Interviewer: The target is a bacterial PBS lyase, possibly just one domain of it.

Target sequence: MRNKKDTYISKEDFIKVIADFIEMGHIENIAAMFRQDKENYLLCGDLISDERYMVRIGMAVLFEELSRCNPHDLPLAIPSLRAKLRSETNYVRGDAATLLGIIGTDEAREPLKSLLNDPDRQVVEIVQDILSCP

Starting minibinder: MKDIKKIIEELLENPDVSPEARVLLQILLAFVEEHPDEEDFEAHFKEILEKGKKKYPGNPEAVSILEELLEAE

This is the structural model for those sequences.
Amino acid sequence: MRNKKDTYISKEDFIKVIADFIEMGHIENIAAMFRQDKENYLLCGDLISDERYMVRIGMAVLFEELSRCNPHDLPLAIPSLRAKLRSETNYVRGDAATLLGIIGTDEAREPLKSLLNDPDRQVVEIVQDILSCP
Amino acid sequence: MKDIKKIIEELLENPDVSPEARVLLQILLAFVEEHPDEEDFEAHFKEILEKGKKKYPGNPEAVSILEELLEAE
């Protein structure tokens, strides 16, 4: 989990505490955690799947902060975010696409092309906006 | 002036700390480590404590940990 060598904690409990901090607006604490353990980027798909609106907004704020301070690490989140582009929940697909747009690399943008045909118009609009920018 | 980093590290070595409280301590430690010249974490810990109490009443271990850190300041 977060401490892969010594600490027993379920993935669900680890994600819950992180999501609670994000909801409370403590983005700086979570950004510090991500800088110190890059494996936390693997959790981004689960974090963006949280139904709480403030957690999803906070994830975007976190990614904007990380893009300014640690842009080279952001691609570590791509596999888990890409997996969420196939979510049955439209806002999860849209929010995953938004975070991939913040990462902004060719690897992050390539899977967004499949969402140009998404059945949800807001998802299509999000992806069109991202892919229209260089 | 107390060494907050060392206090957090000692709390993390306690095997009786719950998994959830351990994640809290890890998050706090990460922030403290990024501010090696900061002398006063009191305002930051108070904000976390106040928001935690308002949003998540009934998490007494988390509250106890934050109160212990505030007393060390």
């Amino acid at each position: 989990m977060r401490n892969k060598k010594d600490t027993y904690i379920s993935k669900e409990d680890f994600i819950k505490v992180i999501a609670d901090f994000i909801e409370m607006g403590h983005i700086e604490n979570i950004a510090a955690m991500f800088r110190q353990d890059k494996e936390n980027y693997l959790l981004c798909g689960d974090l963006i799947s949280d139904e709480r609106y403030m957690v999803r907004i906070g994830m975007a704020v976190l990614f904007e902060e990380l893009s300014r301070c640690n842009p080279h690490d952001l691609p570590l989140a791509i596999p888990s975010l890409r997996a969420k582009l196939r979510s049955e929940t439209n806002y999860v697909r849209g929010d995953a696409a938004t975070l991939l747009g913040i990462i902004g690399t060719d690897e992050a943008r390539e899977p967004l092309k499949s969402l140009l045909n998404d059945p949800d118009r807001q998802v299509v609009e999000i992806v069109q906006d991202i892919l229209s920018c260089p | 002036m107390k060494d907050i980093k060392k206090i957090i590290e000692e709390l993390l070595e306690n095997p009786d700390v719950s998994p959830e409280a351990r994640v809290l301590l890890q998050i706090l430690l990460a922030f403290v480590e990024e501010h090696p010249d900061e002398e006063d974490f009191e305002a930051h810990f108070k904000e976390i404590l106040e928001k935690g109490k308002k949003k998540y009443p009934g998490n007494p271990e988390a509250v106890s940990i934050l109160e212990e850190l505030l007393e060390a300041e």

Designer: Every structure and binding outcome here is a prediction, with no measurement behind it.

Interviewer: What happens to binding if we change the binder's Pro19 to Ser and Leu24 to Ile?

Designer: It is predicted to improve. Pro19, on helix 2, only grazes the target, whereas serine hydrogen-bonds to target Asp13. Ile24 rests on target Phe21, as leucine does. The new bond may explain the gain, though the mutations arrive together. This becomes the parent sequence.

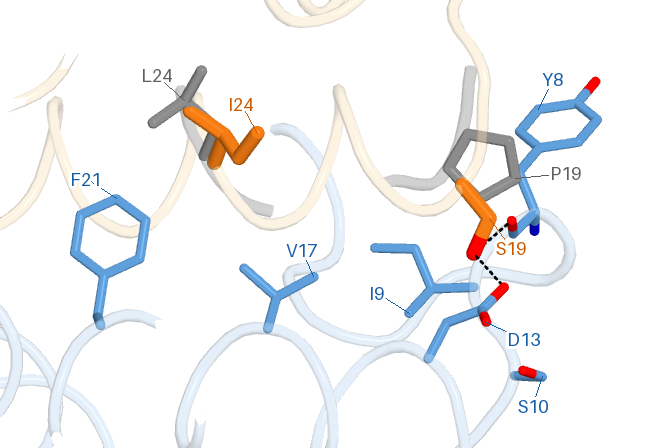
Pro19 to Ser and Leu24 to Ile near target Asp13 and Phe21, with old side chains gray, new ones orange and target residues blue. Here and below, any dashes link polar atoms that lie close in one sampled model; the text counts only contacts that most of the models share.

Interviewer: Do Glu9 to Lys and Ile27 to Glu disrupt association?

Designer: Yes, severely in the prediction, which finds no reliable bound arrangement. Glu9, on helix 1, has no lasting target contact, but Ile27, on helix 2, nestles against target Phe21, Asn29, Ile30 and Met33. Burying a charge in that mostly oily patch is the likely problem.

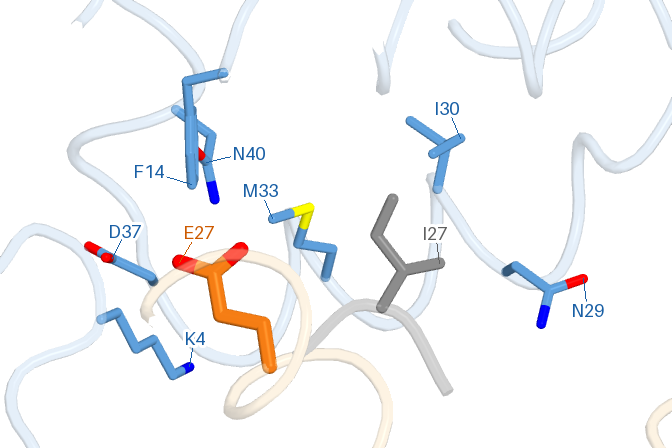
Ile27 to Glu, laid onto the parent's pose, near target Asn29, Ile30 and Met33.

Interviewer: I'm considering ordering Ile8 to Leu, Glu9 to Gly and Ala30 to Leu. Better or worse than the parent sequence?

Designer: Much worse, by prediction. Binder Ala30 fits against target Ala32 and Met33, with a backbone hydrogen bond to Gln36. Leucine touches Met33 and Gln36 but loses Ala32 and the bond, suggesting crowding. The other positions stay off the target, although glycine could destabilise helix 1.

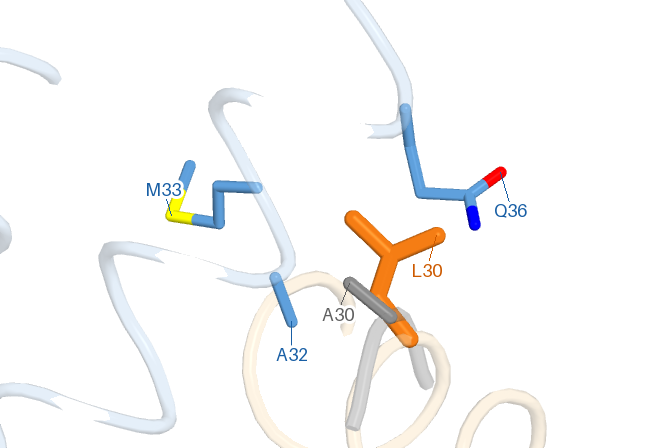
Ala30 to Leu beside target Ala32, Met33 and Gln36.

Interviewer: How would you categorise Glu9 to Asn with Val23 to Gly?

Designer: Strongly affinity-reducing, as modelled. Val23, on helix 2, covers target Ile9, Phe14 and Val17, while glycine scarcely reaches the last two. That probably leaves hydrophobic surface unfilled and loosens the helix. Binder position 9 remains outside the interface.

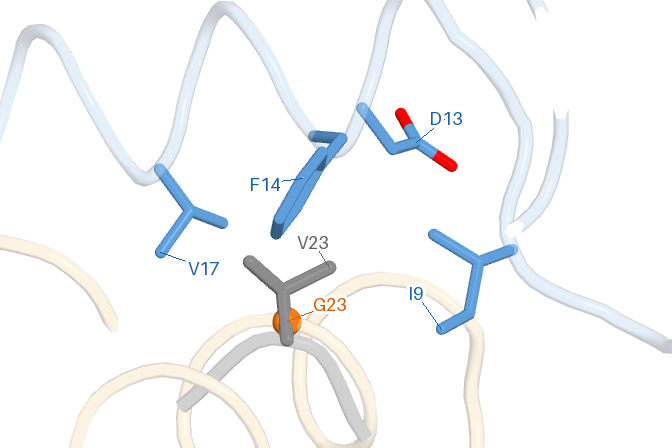
Val23 to Gly facing target Ile9, Phe14 and Val17.

Interviewer: Is Glu47 to Tyr with Ile48 to His worth pursuing?

Designer: No, predicted binding is far weaker. Both helix 3 positions still touch target His26, and position 48 still meets target Phe21, so the contacts don't explain it. Polar histidine may suit that spot less well than isoleucine.

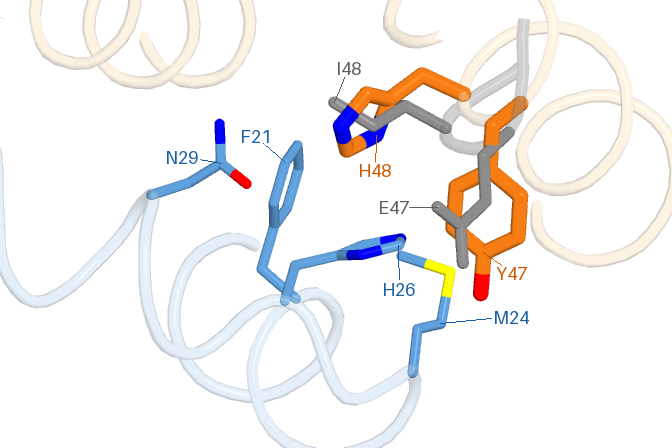
Glu47 to Tyr and Ile48 to His beside target Phe21 and His26.

Interviewer: Could you check whether Arg22 to Lys and Gln26 to Lys give the target a stronger partner?

Designer: Yes, a stronger one is predicted. On helix 2, Arg22 lies against target Tyr8 and Ile9; lysine keeps Ile9 and hydrogen-bonds to the target's Asp6 backbone. Position 26 moves from target Lys4 to Ile9 and Phe14, which lysine's long hydrocarbon stem plausibly suits. Both mutations enter the parent sequence.

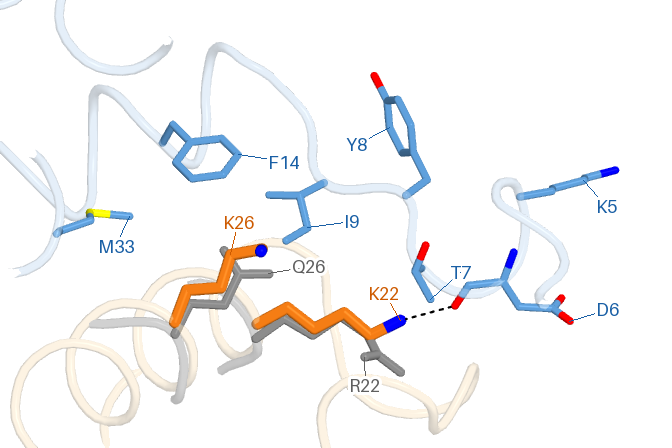
Arg22 to Lys and Gln26 to Lys near target Asp6, Ile9 and Phe14.

Interviewer: What happens with Glu20 to Leu and Phe31 to Tyr?

Designer: Predicted binding gets weaker. Binder Glu20 forms a salt bridge with target Lys16 but sits near the like-charged Asp13. Leucine gives up both, keeps touching Lys16 and Val17, and bonds to Asp13 through its backbone. Tyr31 meets target Glu28 and Asn29, as phenylalanine does. Binder Lys22 also loses its hydrogen bond, so the cause is unclear.

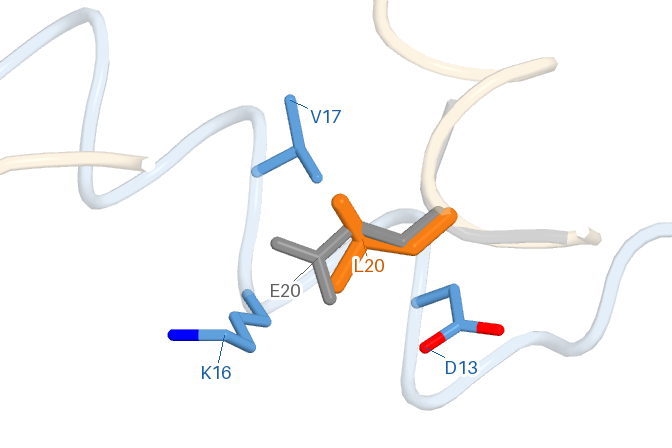
Glu20 to Leu beside target Asp13, Lys16 and Val17.

Interviewer: Do Val23 to Ala, Phe31 to Tyr and Lys51 to Asp disrupt association?

Designer: No, it is predicted to be about the same. Alanine lets go of target Asp13 but keeps Phe14 and Val17, and Tyr31 retains the old contacts. On helix 3, Asp51 stays against target Met24 and adds a hydrogen bond to His26. Gains and losses may cancel, and the parent sequence stays.

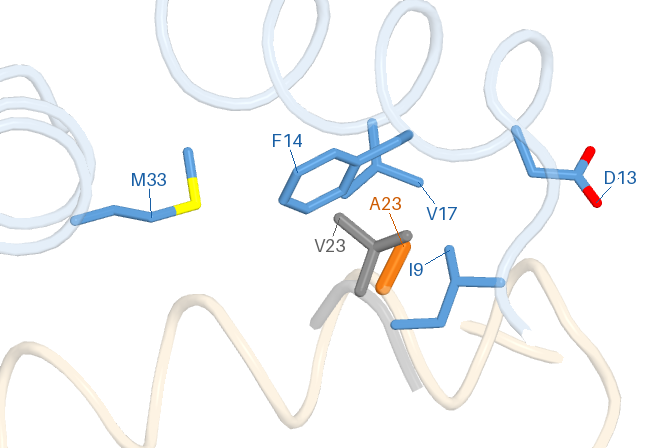
Val23 to Ala near target Asp13, Phe14 and Val17.

Interviewer: Would Leu12 to Pro with His44 to Phe bind better or worse?

Designer: Far worse, the prediction says. His44, on helix 3, hydrogen-bonds to target Asn29, which phenylalanine can only lean against. Binder position 12 is off the interface, but proline there could break helix 1.

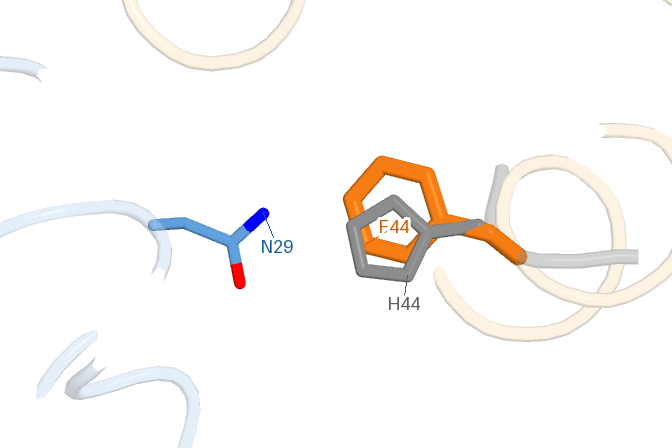
His44 to Phe beside target Asn29.

Interviewer: Categorise Pro15 to Tyr, Ser19 to Lys and Val23 to Ile.

Designer: Affinity-reducing, as computed. Binder Ser19 hydrogen-bonds to target Asp13 and the Ser10 backbone; lysine trades these for a salt bridge to Asp13 and contact with Thr7. Ile23 adds target Ile9, which binder Lys26 loses, and loop residue 15 goes from grazing the target to no steady contact. Serine's short-range bonds may be worth more than the charge pair.

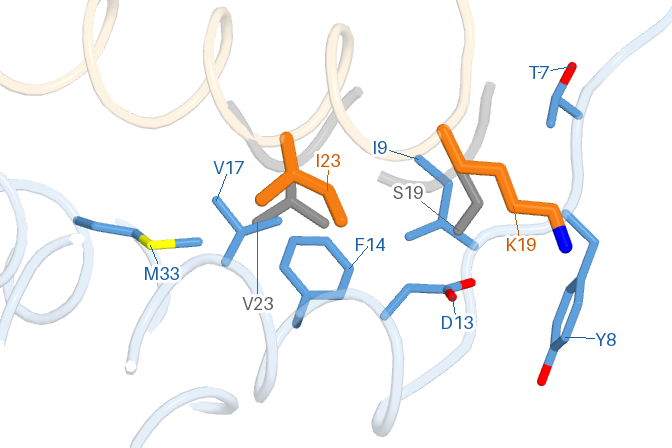
Ser19 to Lys and Val23 to Ile near target Thr7, Ile9 and Asp13.

Interviewer: Are Asn14 to His, Ile27 to Leu and Glu34 to Tyr worth pursuing together?

Designer: No, expected binding falls sharply. Leu27 no longer reaches target Ile30, perhaps because it branches differently. Tyr34, on helix 2, gains packing and a bond to the target's Arg35 backbone, but forfeits glutamate's salt bridge with that residue. Either loss could matter; the binder's loop position 14 hardly participates.

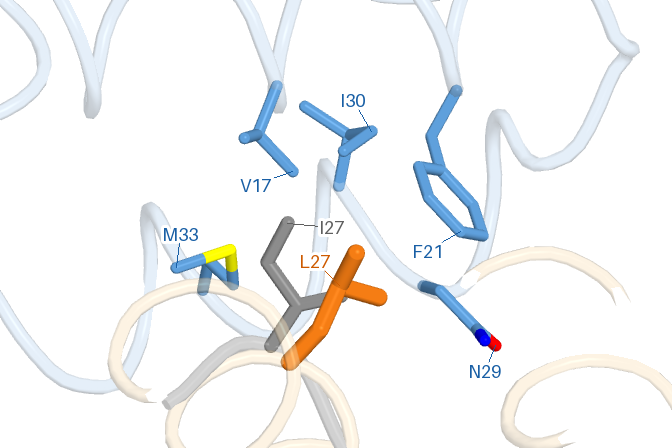
Ile27 to Leu among target Phe21, Asn29, Ile30 and Met33.

Interviewer: Do Ser19 to Tyr, Ile48 to Leu and Tyr56 to Arg make a stronger partner?

Designer: No, a much weaker one is predicted, and the binder shifts position. Tyr19 rests on target Ile9 without serine's hydrogen bonds. Leu48 leaves target Phe21 for Asn29, keeping His26. The binder's loop residue Tyr56 bonds to target Asp20 and Glu23 and touches Met24, while arginine holds none of them. Several anchors seem to fail together.

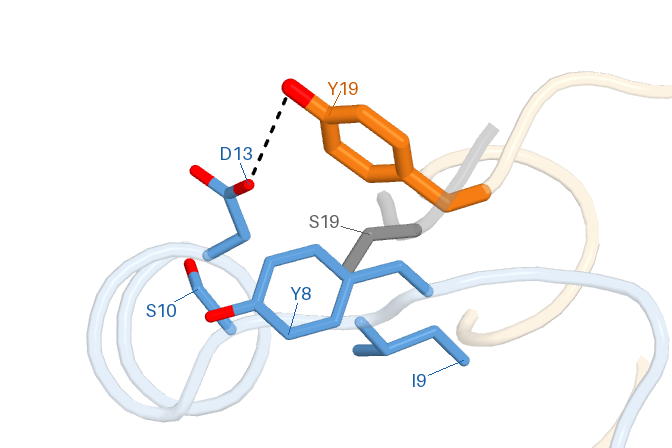
Ser19 to Tyr near target Ile9, Ser10 and Asp13.

Interviewer: What happens if we go with Ile27 to Thr and Asn59 to Tyr?

Designer: Modelled binding drops steeply. Thr27 keeps target Phe21 and Met33 and makes a backbone bond to Asn29, but loses Ile30. Its hydroxyl probably suits this greasy patch poorly. The binder's loop position 59 newly reaches target Val17 and Asp20, without rescuing the variant.

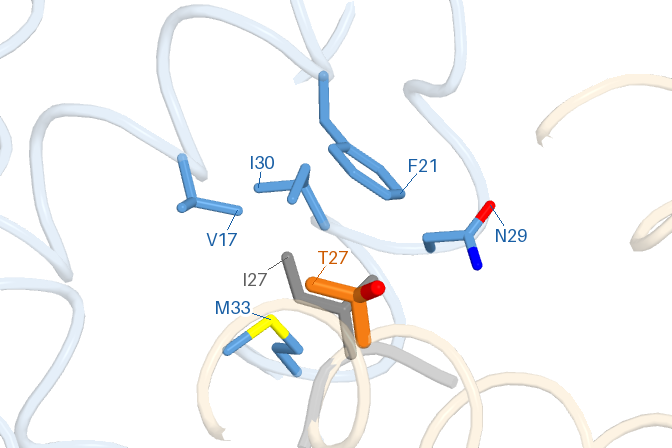
Ile27 to Thr among target Phe21, Asn29, Ile30 and Met33.

Interviewer: Do Ala30 to Tyr and Lys55 to Met disrupt association?

Designer: Yes, it is predicted to weaken. Tyr30 keeps alanine's contacts and extends to target Asp37. Met55, on helix 3, adds target Met24 but removes a positive charge beside target Glu23. That lost charge or tyrosine's bulk could outweigh the extra contact.

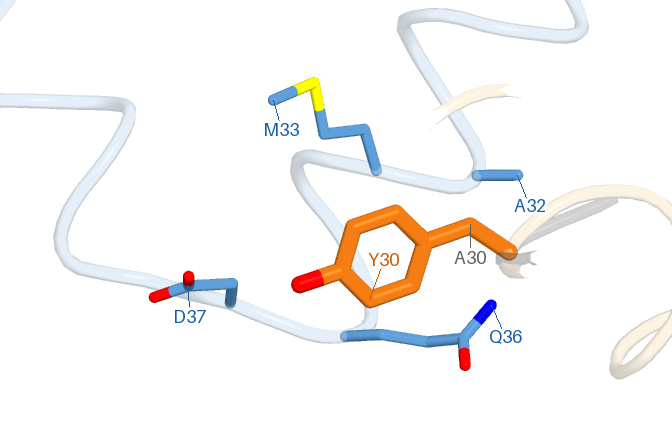
Ala30 to Tyr beside target Ala32, Met33, Gln36 and Asp37.

Interviewer: Should I order Leu12 to Ala, Glu13 to Val and Ile24 to Gln?

Designer: Predicted binding is far worse. Gln24 still touches target Phe21, but puts a polar amide against an aromatic ring. Binder positions 12 and 13 contribute little direct contact, so those mutations may disturb the fold. Binder Ser19 and Lys22 also lose their bonds to the target backbone.

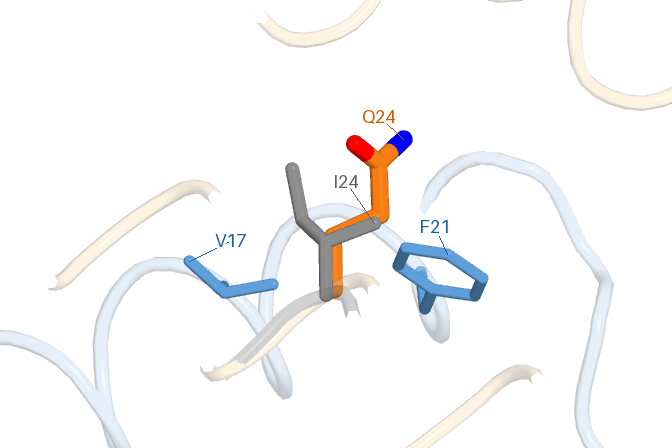
Ile24 to Gln near target Val17 and Phe21.

Interviewer: Which category fits Glu20 to Leu, Ile27 to Val and His44 to Asn?

Designer: Affinity-enhancing, in the prediction. Leu20 sits against target Asp13, Lys16 and Val17, with neither the salt bridge nor the repulsion. Val27 keeps target Phe21, Ile30 and Met33 and adds a backbone bond to Asn29, while Asn44 gives up histidine's bond to Asn29. The smaller residues may let helix 2 settle differently, as binder Ile24 moves from target Phe21 to Val17. Leu20 also appears in an earlier, weaker variant, so credit belongs to the combination, now the parent sequence.

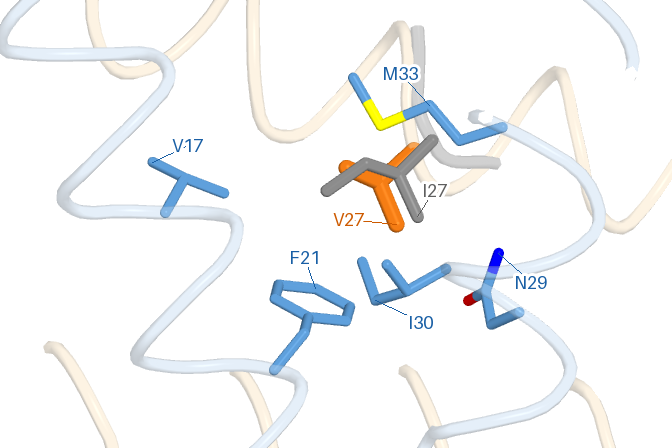
Ile27 to Val among target Phe21, Asn29, Ile30 and Met33.

Interviewer: Is Val27 to Trp with Glu33 to Ala worth pursuing?

Designer: No, predicted binding is far poorer, with no dependable placement on the target. Tryptophan is probably too large for valine's niche by target Phe21, Ile30 and Met33. Binder Glu33 only brushes target Gln36, making it the less likely cause.

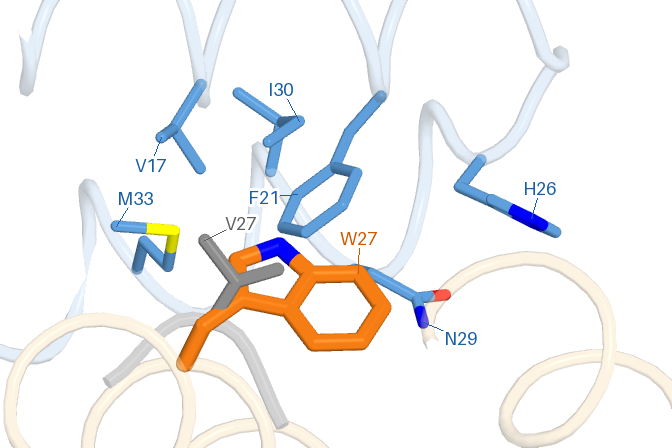
Val27 to Trp near target Phe21, Ile30 and Met33.

Interviewer: Which design is best overall?

Designer: The one carrying Ser19, Leu20, Lys22, Ile24, Lys26, Val27 and Asn44. It has a confidently modelled interface and is predicted to bind far better than the start.

Final sequence: MKDIKKIIEELLENPDVSSLAKVILKVLLAFVEEHPDEEDFEANFKEILEKGKKKYPGNPEAVSILEELLEAE

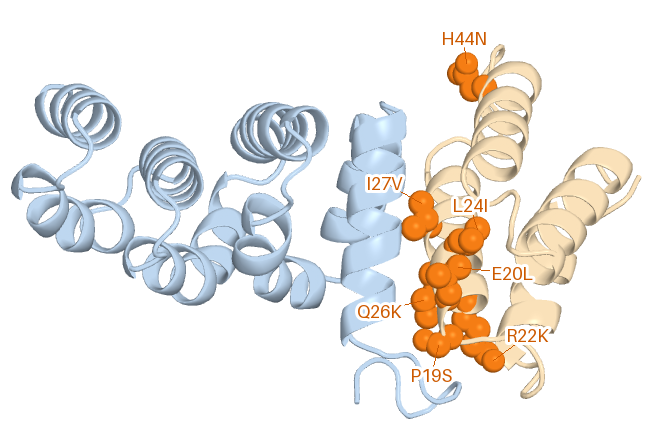
The final complex, with the target pale blue, the binder pale orange and side chains that differ from the start as orange spheres.

Interviewer: What does this target want from a binder?

Designer: The predictions favor a helix presenting compact hydrophobic residues at binder positions 23, 24 and 27 to target Phe14, Val17, Phe21, Ile30 and Met33. Position 27 looks especially selective: valine or isoleucine fits, while every round with a charged, polar, bulky or differently branched residue there fares badly. Alanine suits position 30.

Around that core, they favor Ser19 bonding to target Ser10 and Asp13, lysines at 22 and 26 along target Ile9, and Glu34 paired with target Arg35. Leu20 works in the right company. On the other flank, keep binder Ile48 against target His26, and Lys55 and Tyr56 by target Glu23 and Asp20.

Avoid glycine or proline within the helices, polar groups in the oily core, and bulk added merely to touch more surface. Since every round combines mutations, each single-position preference remains an inference.